# A Minibinder on the Helical Face of a Copper-Binding Protein

The surface covered by this minibinder lay along neighbouring helices of its target, a four-helix bundle copper-binding protein from Bacillales. Aliphatic and aromatic side chains formed the middle of the patch, and acidic, basic and amide side chains bordered it. All structures and outcomes described here were computed from a structural model and, though plausible, have not been verified by experiment.

Target sequence: MSHEKYASVIEVLHECMEACNHCYTSCLQEDNVKEMAECIRLDRECADICAFFEQSLTRDTPYVQELAQLCAKACRDCGEECAKHDHDHCQKCAEACRKCADECEKLVS

Starting binder sequence: SSMFSDDFKAIALRLGRFFGFSPEIVEALFEKVADIDDDEFDDDFVEELREEFGIDNPNFPSFMRIFRLLAEILKG

In silico complex, binder last:
Amino acid sequence: MSHEKYASVIEVLHECMEACNHCYTSCLQEDNVKEMAECIRLDRECADICAFFEQSLTRDTPYVQELAQLCAKACRDCGEECAKHDHDHCQKCAEACRKCADECEKLVS
Amino acid sequence: SSMFSDDFKAIALRLGRFFGFSPEIVEALFEKVADIDDDEFDDDFVEELREEFGIDNPNFPSFMRIFRLLAEILKG
């Protein structure tokens, strides 16, 4: 019952965490890694927050609104930063973050 | 100074456990950051805390950045 209510947002959180972690490791291997520093920082933060929120939802957290706000902000910030960079992994991460932020914002009443 | 409501503390404690920090460490952080301004919460301050508490967990900088973001979100 409760997992059905959040099933779609849980899926999006997992996908965003995966995209952000992939982008994080890919950025570290780029020749322009110094220019990627902010993207790297935000990728790590967004991935960790998405993982934490997914775990919290599956454990029936009473703090859905608060965690959704945190996650939406982290995803917005990461998505906006990643969108500035032409690398394929950055553009894919930006889209995943945008989608995740949209889903998290729907949970905030 | 910054509001450390019961909700904030509960979330921060769970977040700390996720990153590998004991509740004792996280509770001590509440005291350390209660009276500082947002612009004082910088990398130097985080490093001073790391040294003061003897923290060698590599997650500490990331945890503190997320801790700060959580505080910002729950202030308003």

The 76-residue binder engaged this surface through helices 1 and 4. Helix 1 lay against the target's aromatic F52 and Y63, while helix 4 ran from the target's R44 and E45 across its I49 and L70 to its E66. Every edit below refers to the binder, and each candidate was made from, and compared with, the best design so far.

## The aromatic patch and the charged rim

The first candidate, F18W, was a poorer predicted binder. In helix 1, the phenylalanine had rested against the target's A51, F52 and Q55. Tryptophan stayed on A51 and F52, reached the target's D48 and formed a hydrogen bond with Q55. These contacts did not explain the decline, although the larger ring may have fitted less comfortably.

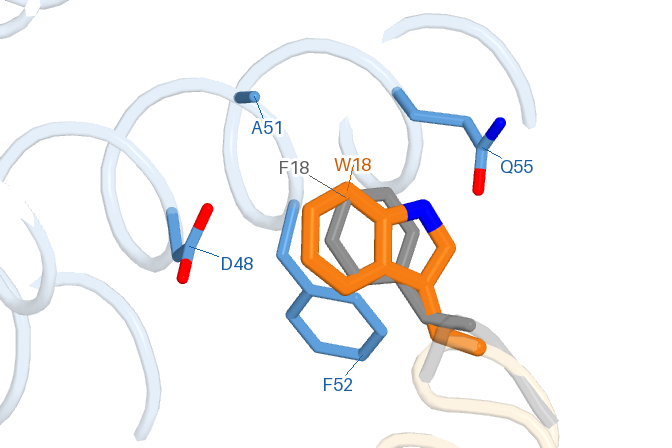
F18W beside target D48, A51, F52 and Q55, with the old side chain in gray, the new one in orange and target residues in blue. Here and below, any dashes link polar atoms that lie close in one sampled model; the text follows the consensus of the predictions, so the two can differ.

R14G/R65Y was computed to be unfavorable. Glycine in helix 1 only grazed the target's F52, where arginine had packed. In helix 4, tyrosine lay against the target's E45 and hydrogen-bonded to its D77, removing a positive charge near the target's R41 but also the salt bridge to E45. The lost packing, the lost bridge or glycine's low helix propensity could each have contributed.

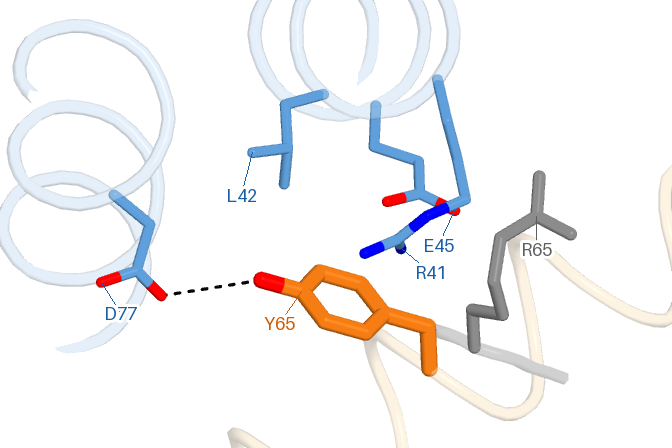
R65Y with target R41, L42, E45 and D77.

## Helix 4 over the aliphatic centre

L70F was expected to reduce affinity greatly. The binder's L70 had met the target's own L70, leucine against leucine. With phenylalanine there, the binder could not be placed reliably, which suggested that this central site had little room for a rigid ring.

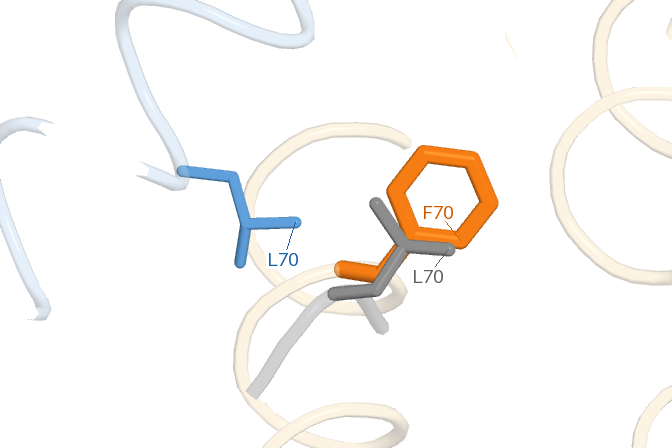
The binder's L70F edit opposite the target's L70.

I73V gave a better predicted binder and was carried forward. Near the end of helix 4, valine touched the target's Q69, L70 and K73, just as isoleucine had. The unchanged partners left the gain unexplained, but a branched side chain shorter by one carbon may have let the helix settle more easily.

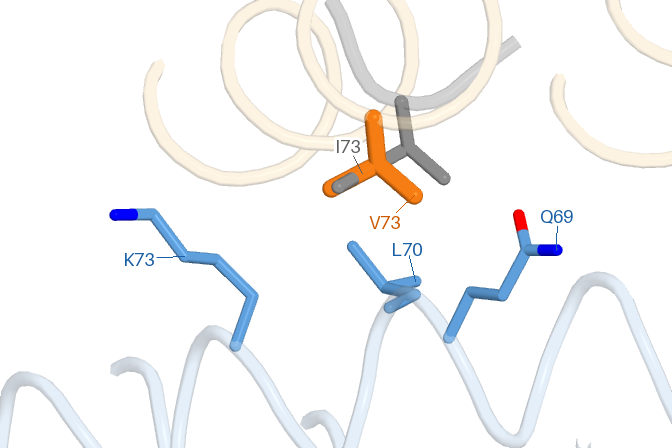
I73V with target Q69, L70 and K73.

## Helix 1 along the target's F52 and Y63

The A10F/L15F candidate was a far poorer predicted binder. The binder's A10 had sat against the target's Y63, and its L15 against the target's F52. Aromatic rings often pair well, yet no dependable binding arrangement emerged with these two. Crowding was a plausible cause, though it could not be assigned to either edit.

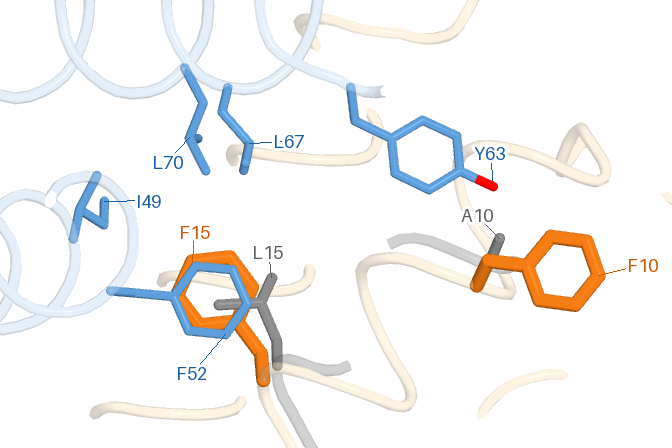
A10F and L15F among target I49, F52, Y63, L67 and L70.

I11R was computed to be strongly unfavorable. Isoleucine had packed against the target's Y63 and E66. Although arginine could in principle pair with that glutamate, the binder's position became uncertain. The site probably suited a compact nonpolar group better than a long, charged one that is costly to strip of water.

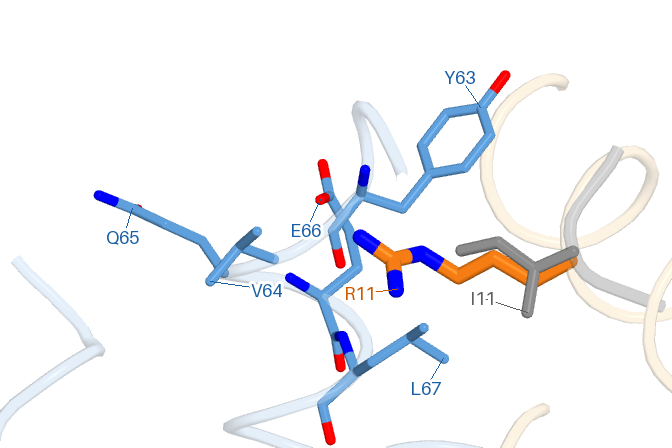
I11R, laid onto the earlier design's pose, with target Y63, V64, Q65, E66 and L67.

## The two ends of helix 4

S62T/L74M was expected to enhance affinity, and both edits joined I73V in the best design so far. Serine had only brushed the target's R44 and D48, whereas threonine, with its extra methyl group, packed against R44. At the other end, methionine kept leucine's contact with the target's E66. Either the new packing or methionine's flexibility might have helped, since the edits were not separated.

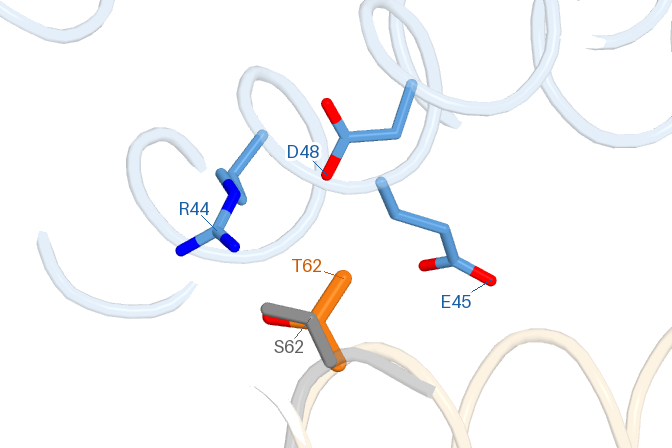
S62T with target R44, E45 and D48.

## The target's F52 and positions outside the interface

R14Q/R50I left predicted binding about the same. Glutamine lay against the target's F52 as arginine had, and binder position 50, in helix 3, made no lasting contact with the target in either form. Neither edit was kept.

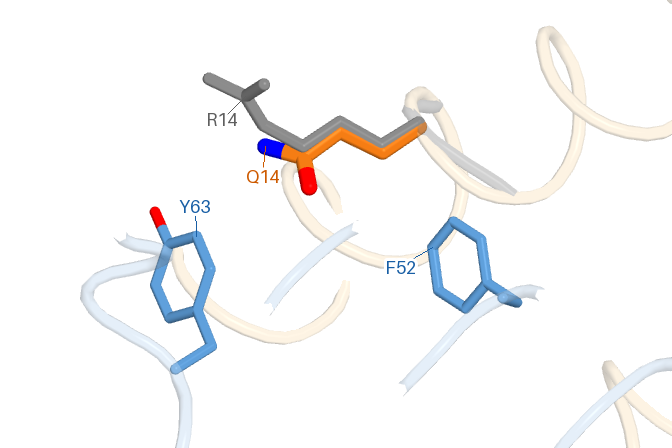
R14Q, from R14Q/R50I, with target F52 and Y63.

Pairing the glutamine with a different edit, in F8Y/R14Q, produced a poorer predicted binder. The binder's Q14 again met the target's F52, while neither ring at binder position 8 engaged the target steadily. The contacts offered no reason for the loss.

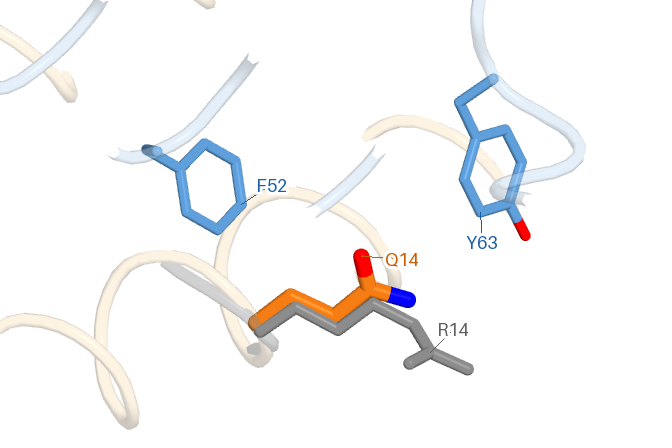
R14Q, from F8Y/R14Q, with target F52 and Y63.

R14Q alone was computed to be roughly neutral and was not adopted. Contact with the target's F52 persisted, so it apparently depended more on the methylene groups common to both side chains than on charge. This result also pointed to F8Y as the liability in the preceding candidate, perhaps because the added hydroxyl disturbed the binder's own packing.

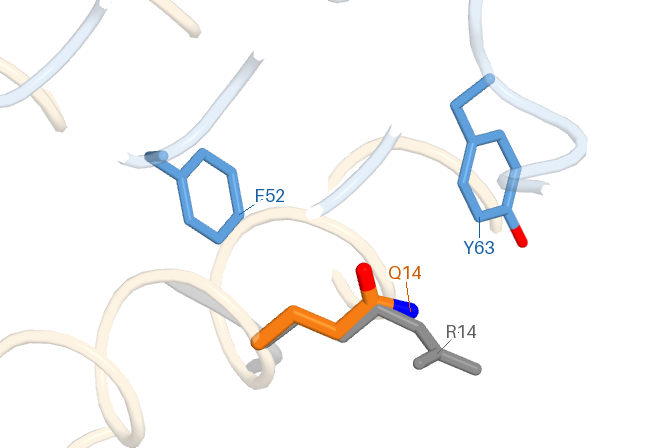
The single edit R14Q with target F52 and Y63.

## Nonpolar contacts and the binder's C-terminus

I11V/D43E was expected to reduce affinity. Valine still touched the target's Y63 but no longer reached its E66, and the binder's L69 lost contact with the target's A74. Either acid at binder position 43, in helix 3, merely skimmed the target's R41. The shortened side chain at position 11 was the more visible change, although its effect was not isolated.

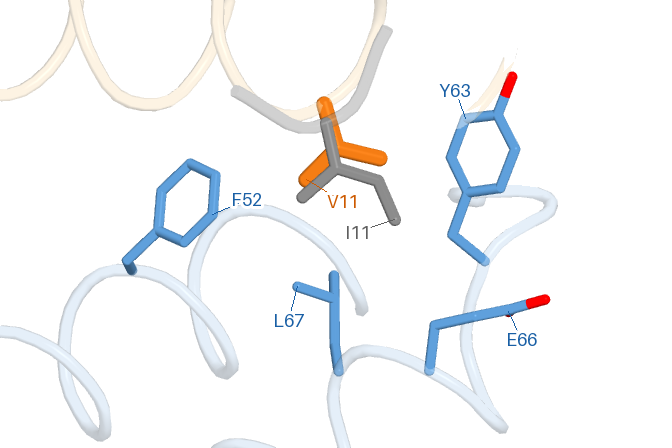
I11V with target F52, Y63, E66 and L67.

With F18L/V73I, the design became a much poorer predicted binder. Leucine held on to the target's F52 but gave up its A51 and Q55, which the broad phenyl ring had covered. Isoleucine kept valine's partners, the target's Q69, L70 and K73, while undoing an earlier gain. Both edits may therefore have carried a cost.

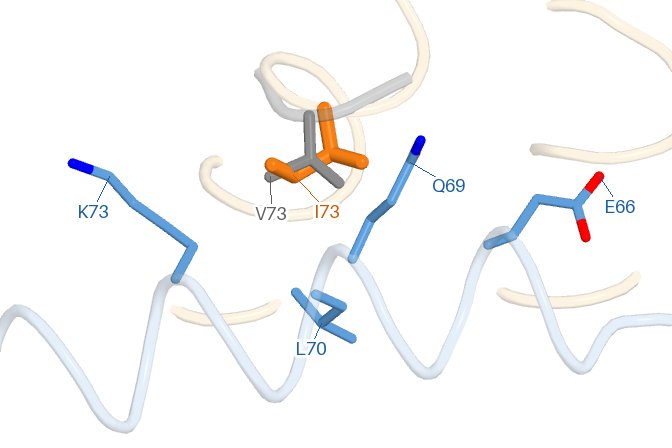
V73I, from F18L/V73I, with target E66, Q69, L70 and K73.

K75A was computed to be highly unfavorable. Neither lysine nor alanine at this end of helix 4 had a persistent partner on the target, yet the binder adopted a different pose. Direct contacts could not account for this, and the lysine may instead have supported the binder's own structure or charge balance.

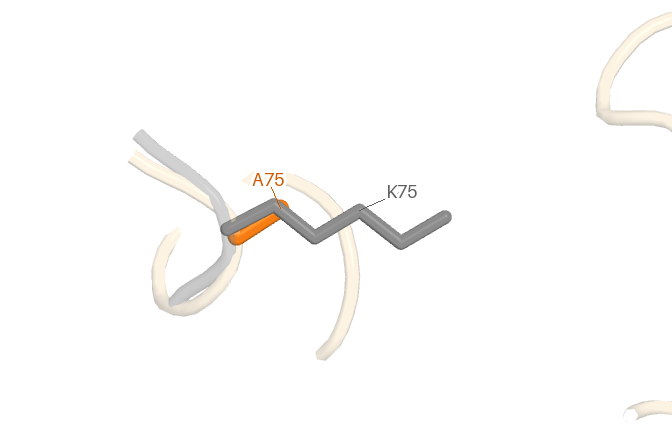
K75A, with the old binder laid onto the new pose and no target residue near enough to draw.

## Helix 4 around the target's R44 and E45

A large reduction in affinity was expected for R65I/L69V. In the best design so far, the binder's R65 formed salt bridges with the target's E38 and E45 and lay along its R41 despite their like charges. The binder's L69 covered the target's L70, K73 and A74. The candidate had no well-defined placement, plausibly because it removed charge pairing and shortened a central nonpolar side chain together.

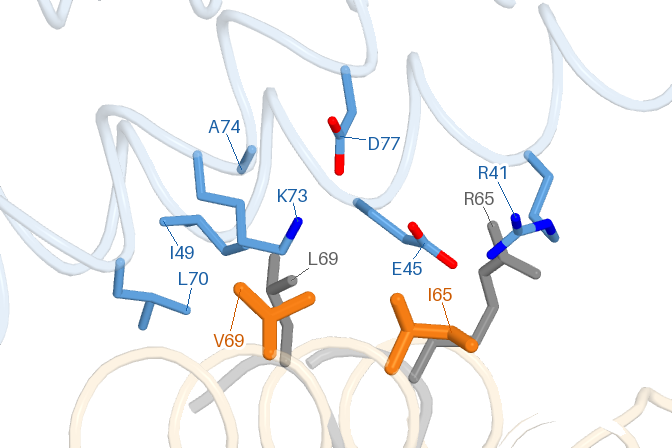
R65I and L69V with target R41, E45, I49, L70, K73, A74 and D77.

T62A/V73I yielded a far poorer predicted binder. Alanine lost threonine's contact with the target's R44, and isoleucine met the target's Q69 and L70 but not its K73. Meanwhile, the binder's I66 gained the target's L70, and its L69 left the target's A74. The pattern suggested a shift in the seating of helix 4, to which either edit could have contributed.

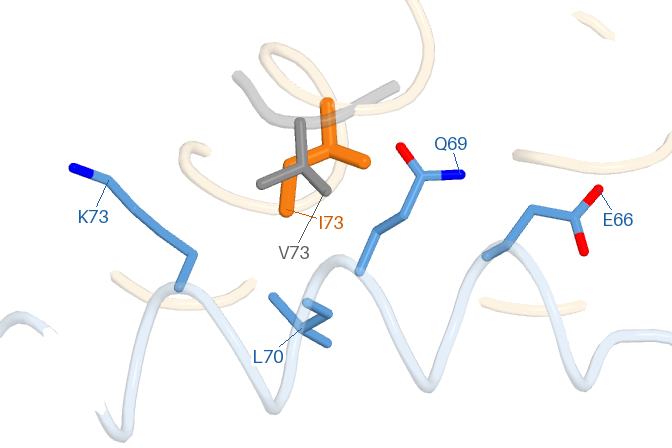
V73I, from T62A/V73I, with target E66, Q69, L70 and K73.

The exchange of isomers in I66L was computed to be strongly unfavorable. Leucine retained isoleucine's contacts with the target's E45 and I49, and the binder's T62 even gained one with the target's D48. Nothing in these partners explained so large a loss, so the position of the side chain's branch may have mattered to the fit.

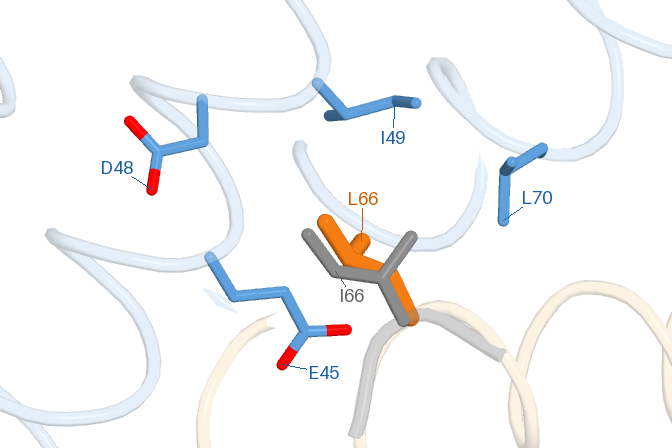
I66L with target E45, D48, I49 and L70.

L15V/R65K was expected to reduce affinity sharply. The binder's L15 had lain against the target's F52, and its R65 had bridged the target's E38 and E45, but the new complex was too uncertain to assign contacts. Valine is shorter than leucine and less suited to a helix, while lysine lacks arginine's broad hydrogen-bonding group. Either difference could have mattered, even with the charge preserved.

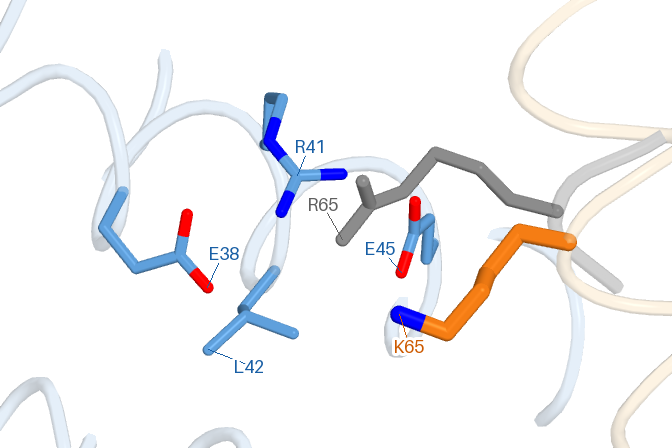
R65K with target E38, R41, L42 and E45.

## Across the aromatic patch and the aliphatic centre

F18Q made a much poorer predicted binder. Like leucine before it, glutamine touched the target's F52 but not its A51 or Q55. Taken with the tryptophan result, this suggested that the site favored a flat, nonpolar ring of about phenylalanine's size.

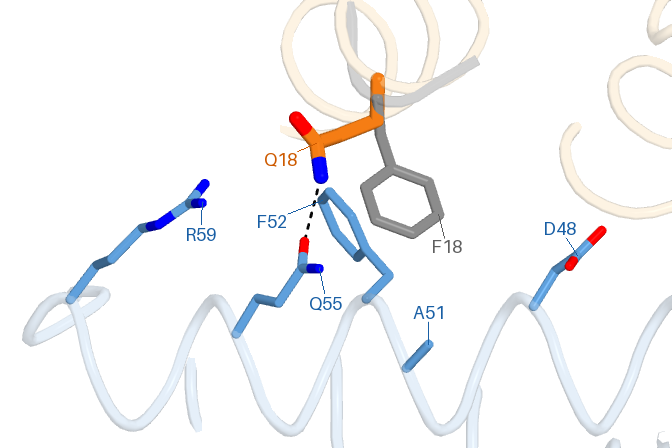
F18Q with target D48, A51, F52, Q55 and R59.

I11M/L69R was computed to be very unfavorable. Methionine kept the target's Y63 and exchanged its E66 for its L67. Arginine formed salt bridges with the target's E45 and D77 and still touched its L70, but left its K73 and A74.

Elsewhere, the binder's A10 parted from the target's Y63, and the L70 residues of the two chains separated. The binder's R14 approached the like-charged R59 of the target, while its V73 reached the target's E66 and its D7 moved away from that acid. The new salt bridges apparently could not offset the rearranged packing, though neither edit was tested alone.

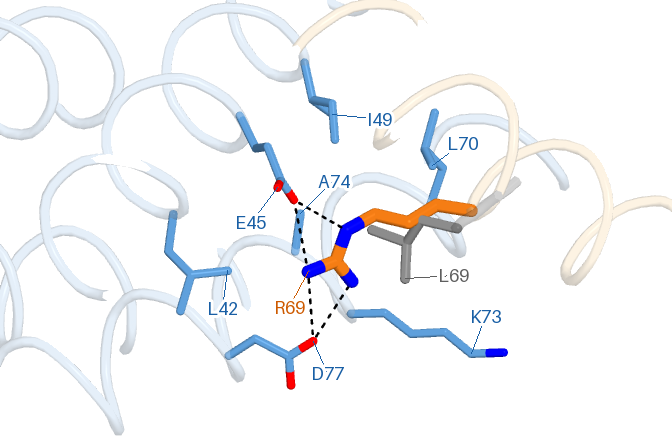
L69R with target L42, E45, I49, L70, K73, A74 and D77.

## The interface as a whole

The best design overall carried S62T/I73V/L74M. It was a far better predicted binder than the starting design, and its interface was modelled with confidence.

Final binder sequence: SSMFSDDFKAIALRLGRFFGFSPEIVEALFEKVADIDDDEFDDDFVEELREEFGIDNPNFPTFMRIFRLLAEVMKG

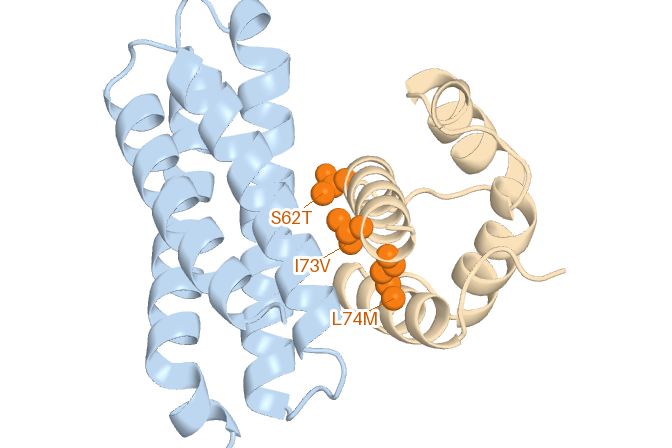
The final complex, with the target in pale blue, the binder in pale orange and the side chains changed by S62T/I73V/L74M as orange spheres.

On helix 1, the predictions favored the original nonpolar surface: the binder's F18 across the target's A51, F52 and Q55, and its I11 against the target's Y63 and E66. The binder's A10 and L15 completed that surface, though they were changed only in paired edits. Binder position 14 accepted either arginine or glutamine.

On helix 4, the predictions favored precisely shaped aliphatic side chains over the target's I49 and L70: isoleucine at binder position 66, leucine at 70 and valine at 73. Paired edits also supported leucine at 69, threonine at 62 against the target's R44, methionine at 74 against its E66, and arginine at 65 to bridge its E38 and E45.

The changes to avoid, according to these predictions, were larger rings in the packed interface, charged or polar replacements for its nonpolar residues, and the off-interface edits F8Y and K75A. Even an exchange of isomers could be costly, and new hydrogen bonds or salt bridges did not ensure a gain. Above all, the modelled target favored a close nonpolar fit at the centre, with charge pairing kept at the rim.